# Mutating a minibinder against a Gordonia TetR family regulator

The target is a putative TetR family transcriptional regulator from Gordonia.

Target sequence: METSAEPDKLRSRFLDAGMTVLARDGYSGFKQAAVCAEAGVTTGAFYHSFRNWKAFESELIGHWRVEATDRLVESARNVADPHERIRALISIALGLPHATERAIRTWAANDPEVHAALADVENARRSAIAEMGVELFGEATADRLASTAMLLLTGFENSTQPSLDDFKWAMDTFTAAALTMTGADQTSE

Starting binder sequence: MSPQEEIDFLRFLAFLGRARTKYFEEDLAWIAETGDDTGAEERYSRRQLRDAKRVYREARRRLA

Structure prediction before any mutation:
């Protein structure tokens, strides 16, 4: 058992459980007992995977940061047509774990390490969106549009009554207007 | 609202309706080419396209 196969699997179960508890119960319910119950293990088993609760928190935020940035880059990078790439970005935004991210935003208000991780994710997302828009809009315009997209995401995620349909409407309408105003709309002549 | 402000607002609505019409026409063409397993994206885009055309036509009528 020195290969760590079983500890890696248990560690992953705790990380998945943490993400689930954040989504289900918000930051206020994000506690060790709830994570252990979700993972289906005893609280004693927790300390076989993590030195303490803070170590778990740090690893969970690191896990989320990697997934939160990799999902955007990986999916969009595989789309060569810049118009299809924008639609892929909208699809990615619609599929984010918004309830978890809402809980992380509340957590960030109470923890400087989480705040820094959230800022890193927001900057990475903004930069990737801007970079992918340069071909259609030019650097300055792509940068402003990326910032606006991030504001729409944040506003949706922090809504007390979030509507995925309203978020999609806003993203589609904003994008349609931008393509038309800059003359970047695809006509497929 | 002044007459000029009303004209400017109707021009904005016409712009938005036209922009959304073109956007969803292209979206539907891409859905037809690439597929949509549940049909949900096609139904959404057809609804948006219908609404965008209605807004455009109403704005143009009021501007005429």

All structures and binding effects described here are predicted by computer rather than measured at the bench.

1. A to R at binder position 19 is predicted to be strongly deleterious. In the starting design, A19 lies on the first helix, tucked against target A176 and T180. With arginine there, the model cannot place the binder reliably, probably because a long, charged side chain does not fit where a methyl group did. The starting design remains the running best.

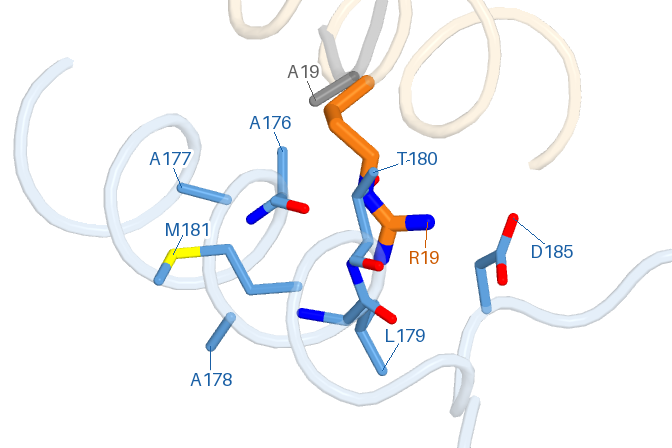
A to R at position 19, laid onto the earlier design's pose, with the old side chain gray, the new one orange and target residues, including A176 and T180, blue. Here and below, any dashes link polar atoms that lie close in one sampled model; some don't hold up in repeat predictions, and the text doesn't count them.

2. Q to R at position 48, on the second helix, makes the design much less likely to bind, by the model. Binder Q48 only grazes target W169, yet the variant has no dependable bound structure. So light a contact does not explain so large a loss.

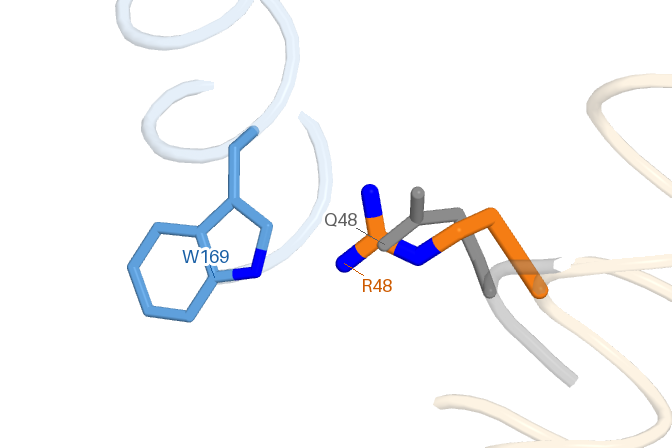
Q to R at position 48, beside target W169.

3. R to M at position 20 together with A to L at position 52 is expected to hurt badly. On the first helix, R20 rests against target W169 and T173 and hydrogen bonds to T173, while A52, on the second, has no consistent target partner. Methionine cannot reproduce arginine's hydrogen bonding, but the variant's placement is uncertain and neither mutation can be blamed alone.

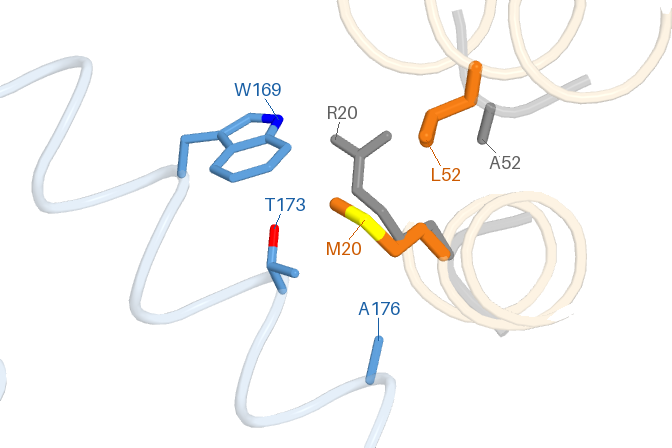
R to M at position 20 and A to L at position 52, with target W169, T173 and A176.

4. With R to L at position 20 alone, predicted affinity falls, and again no trustworthy complex emerges. Leucine offers a nonpolar surface but lacks arginine's reach and polar tip. Methionine also lacks that tip, so both variants fit the idea that the hydrogen bond to target T173 matters.

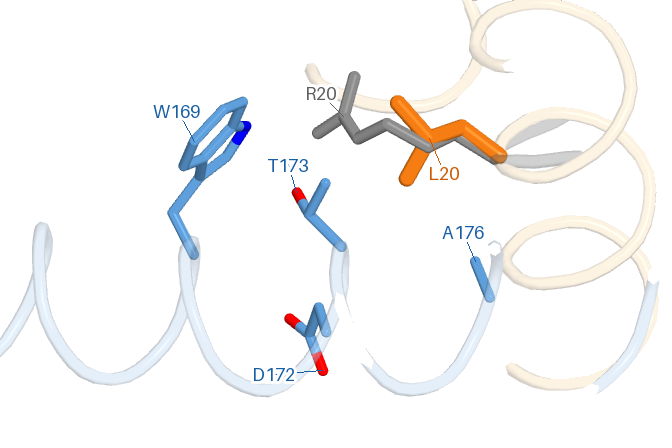
R to L at position 20, near target W169, D172 and T173.

5. E to V at position 26, on the first helix, is predicted to be beneficial. E26 forms a salt bridge with target R87, whereas V26 has no lasting target contact, and binder Y23 also stops leaning on R87. These losses do not explain a gain, although removing a negative charge from an acidic stretch of the binder may ease repulsion within the helix. This variant becomes the running best.

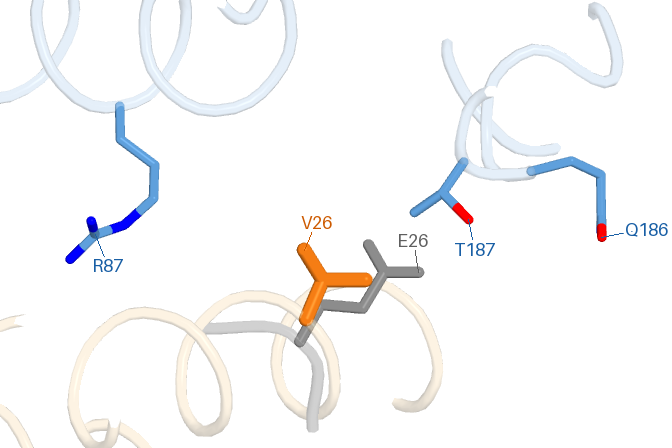
E to V at position 26, with target R87, Q186 and T187.

6. R to Y at position 18, also on the first helix, is expected to hurt. R18 makes no regular contact with the target, while the tyrosine settles against target T180. An added contact therefore need not improve a design. Perhaps arginine's charge or its greater preference for helices is worth more here. The mutation is dropped.

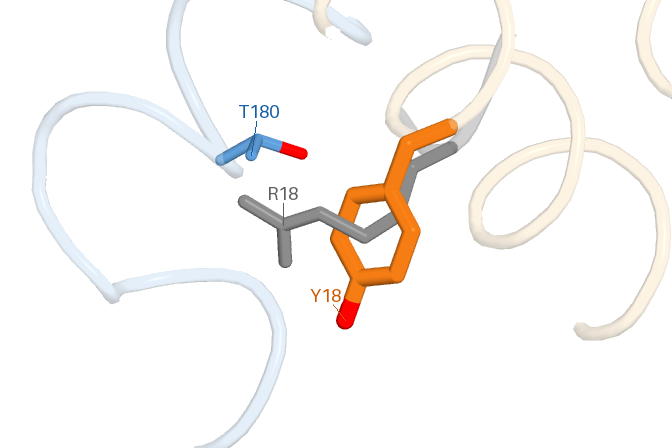
R to Y at position 18, next to target T180.

7. For A to L at position 19, predicted affinity falls steeply. Alanine's close fit against target A176 and T180 gives way to a complex the model cannot settle on. Leucine is uncharged and forms helices readily, so size is the likeliest problem it shares with arginine.

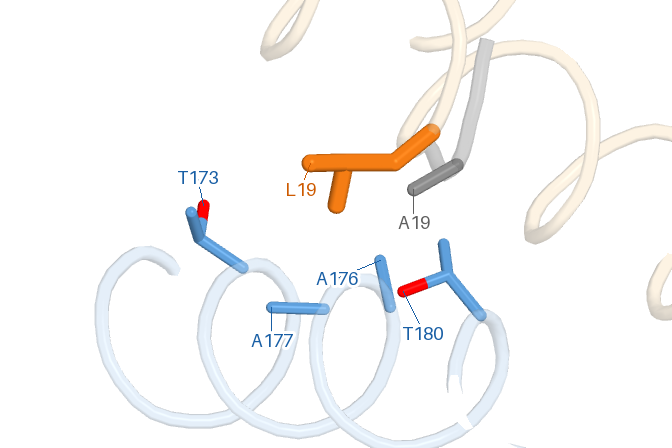
A to L at position 19, among target T173, A176, A177 and T180.

8. F to Q at position 15, paired with Q to Y at position 48, is predicted to be highly deleterious. F15, on the first helix, covers target A177, T180 and M181, a largely nonpolar patch that should suit an aromatic ring better than a polar amide. The variant has no reliable placement. Since position 48, beside target W169, is sensitive on its own in variant 2, either mutation could be responsible.

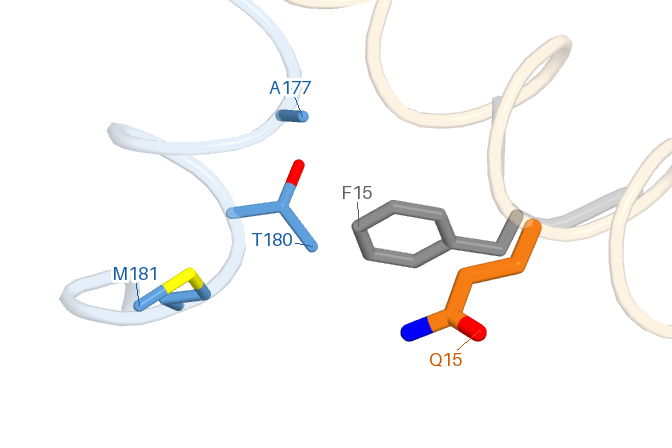
F to Q at position 15, with target A177, T180 and M181.

9. A variant with A to G at position 19 and Y to L at position 23 is far less likely to bind, by the model. In the running best, Y23 extends from the first helix across target D172, T175, A176 and L179, hydrogen bonding to D172. Leucine lacks both the ring and the hydroxyl, while glycine removes the methyl facing target A176 and T180 and tends to loosen helices. The new complex is too uncertain to interpret, and the two effects cannot be separated.

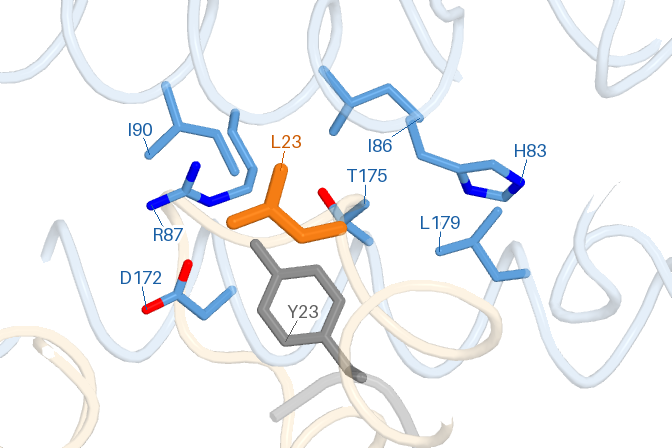
Y to L at position 23, laid onto the earlier design's pose, with target residues including R87, D172, T175 and L179.

10. A to Y at position 19 is expected to hurt severely. The model finds no convincing arrangement with a bulky ring facing target A176 and T180. Charged, aliphatic and aromatic replacements all fare poorly, which suggests that the two helices approach too closely here for anything much larger than alanine.

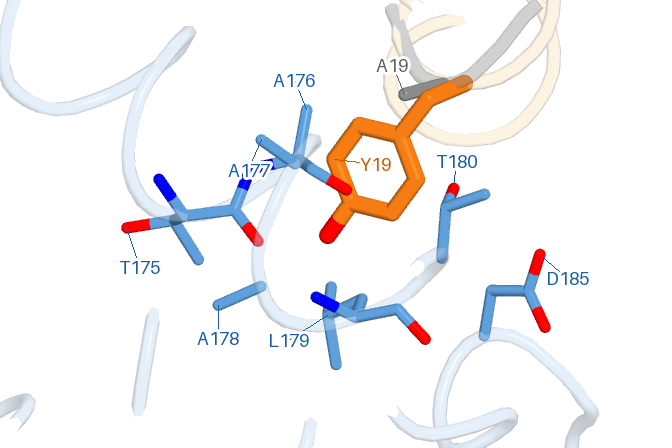
A to Y at position 19, laid onto the earlier design's pose, near target A176, L179 and T180.

11. With D to A at position 37, in the loop between the binder's helices, predicted affinity rises. D37 has no persistent target contact, and A37 merely brushes target R87. The larger change is on the first helix, where V26 and D27 now lie against target H83 and D27 hydrogen bonds to it. Removing the loop charge may let this end of the binder seat more closely. The running best now carries V26 and A37.

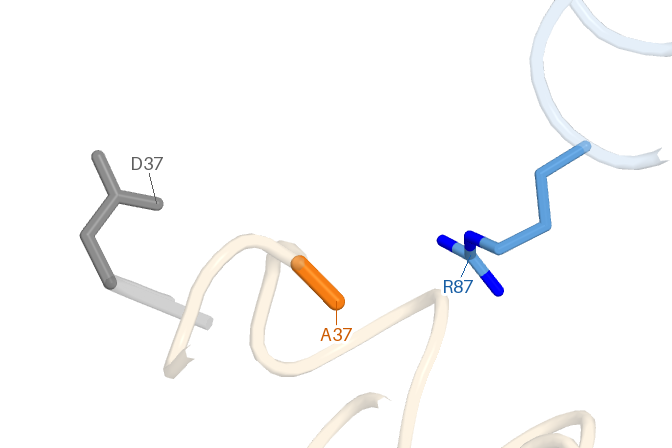
D to A at position 37, with the old binder laid onto the new pose beside target R87.

12. W to R at position 30, late in the first helix, is predicted to be very deleterious. Tryptophan spreads its broad ring over target H83, E84 and R87. Arginine touches only R87, bringing positive charges together, and the contacts of binder V26 and D27 with target H83 disappear. Repulsion and lost packing probably both contribute.

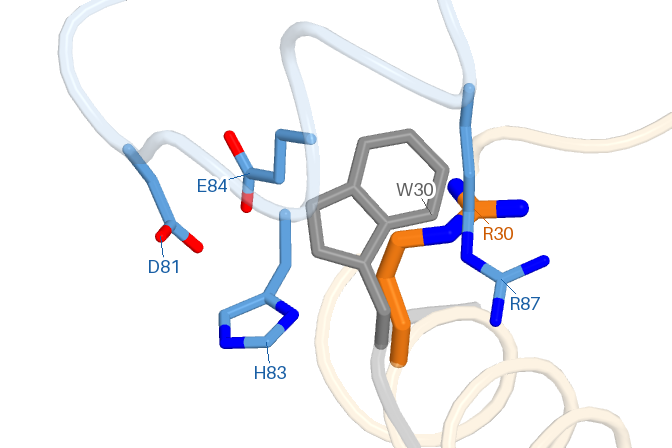
W to R at position 30, with target D81, H83, E84 and R87.

13. Predicted affinity falls sharply with D to W at position 27. The aspartate hydrogen bonds to target H83 and forms a salt bridge with target R87. Tryptophan lies against R87 but makes neither polar interaction. Binder W30 also loses its contacts with H83 and R87, and binder R20 its contact with target W169, suggesting that the large ring shifts the helix.

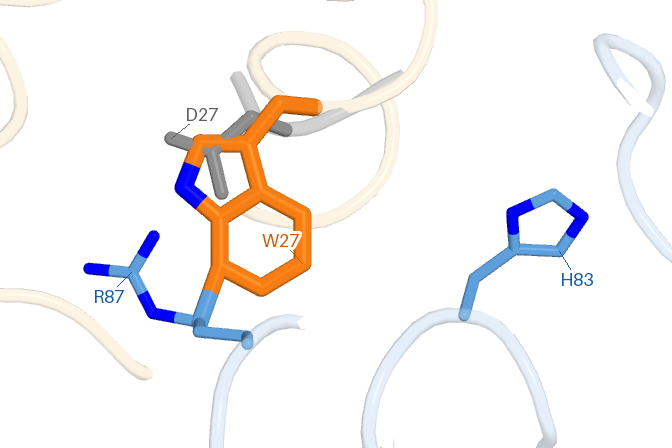
D to W at position 27, beside target H83 and R87.

14. K to R at position 22 combined with D to K at position 36 is expected to help. On the first helix, R22 keeps lysine's salt bridge to target D185, though not its packing. In the loop, D36 only skims target R87, whereas K36 forms a salt bridge with target E84. Meanwhile binder Y23 gains contact with target H83 and loses its hydrogen bond to target D172. The new charge pair is a plausible source of the gain, but neither mutation is tested alone. Both join the running best.

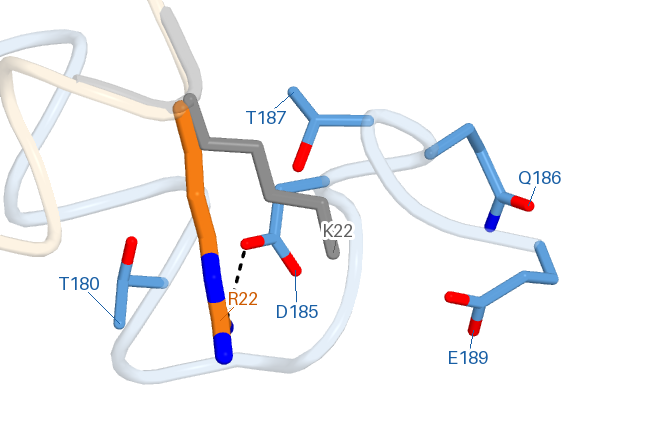
K to R at position 22, with target residues including T180, D185 and E189.

15. D to T at position 27 leaves the design much less likely to bind, by the model. The neutral threonine holds neither target H83 nor R87. Binder Y23 and W30 also lose H83, and the salt bridge from binder E41 to R87 breaks, although Y23 regains its hydrogen bond to target D172. Being small and polar seems insufficient here, pointing to a need for aspartate's negative charge.

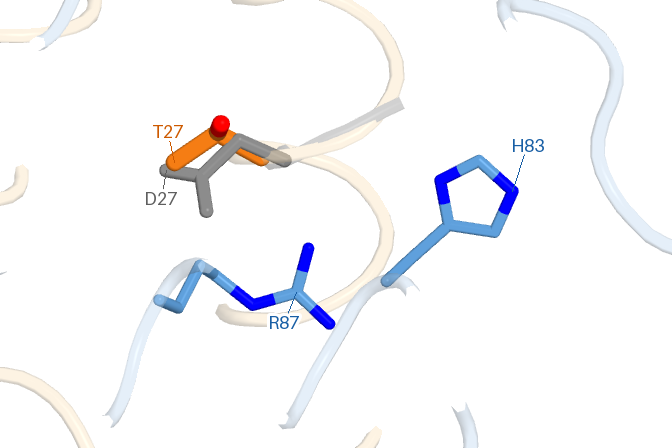
D to T at position 27, near target H83 and R87.

16. V to I at position 26 with D to R at position 27 is predicted to be strongly deleterious. I26 retains contact with target H83 and also reaches target D185. R27 gives up aspartate's polar interactions and pairs with target E84, but sits close to the like-charged target R87. Binder K36 loses its own bridge to E84, and binder Y23 and W30 lose H83. The other variants at position 27 make arginine the likelier cause, though isoleucine's effect is not isolated. Neither mutation is kept.

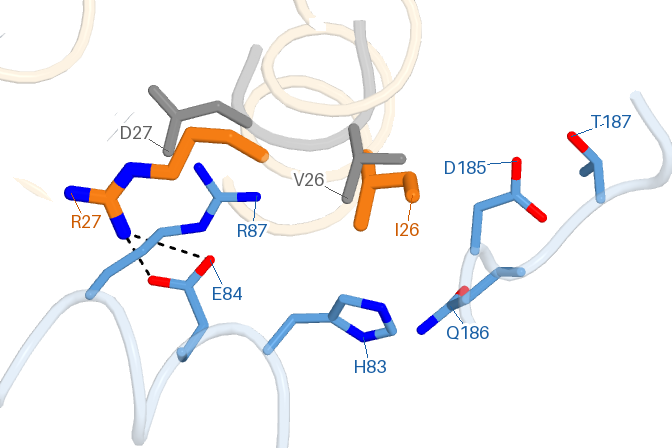
V to I at position 26 and D to R at position 27, with target H83, E84, R87 and D185.

The overall best is variant 14, which carries E to V at position 26, D to A at position 37, K to R at position 22 and D to K at position 36. By the model, it is far more likely to bind than the starting design, and its interface is predicted with confidence.

Final binder sequence: MSPQEEIDFLRFLAFLGRARTRYFEVDLAWIAETGKATGAEERYSRRQLRDAKRVYREARRRLA

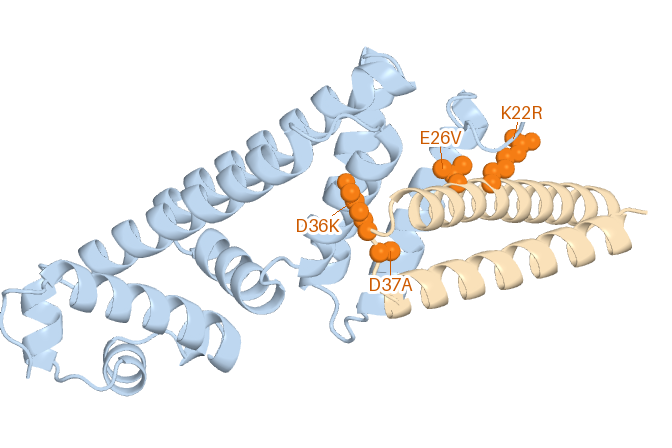
The whole final complex, with the target pale blue, the binder pale orange and side chains that differ from the start as orange spheres.

The predictions favor a binder whose first helix carries most of the interface. Against the target helix spanning W169 to M181, they favor a large nonpolar side chain at binder position 15, alanine at 19, a long hydrogen bond donor such as arginine at 20, and tyrosine at 23, although the evidence for 15 and 23 comes only from contacts and paired mutations. Binder L16, F24 and Y44 add contacts but are never varied. Around target H83, E84 and R87, the preference is for aspartate at binder position 27 and a broad aromatic ring at 30, with valine at 26 and alanine at 37 in place of acids. Complementary charges line the edges in the model, with binder R22, K36 and E41 meeting target D185, E84 and R87, respectively. The predictions argue against bulk at binder position 19, losing the acid at 27, placing positive charge next to target R87, and assuming that peripheral positions such as 18 and 48 can be changed freely.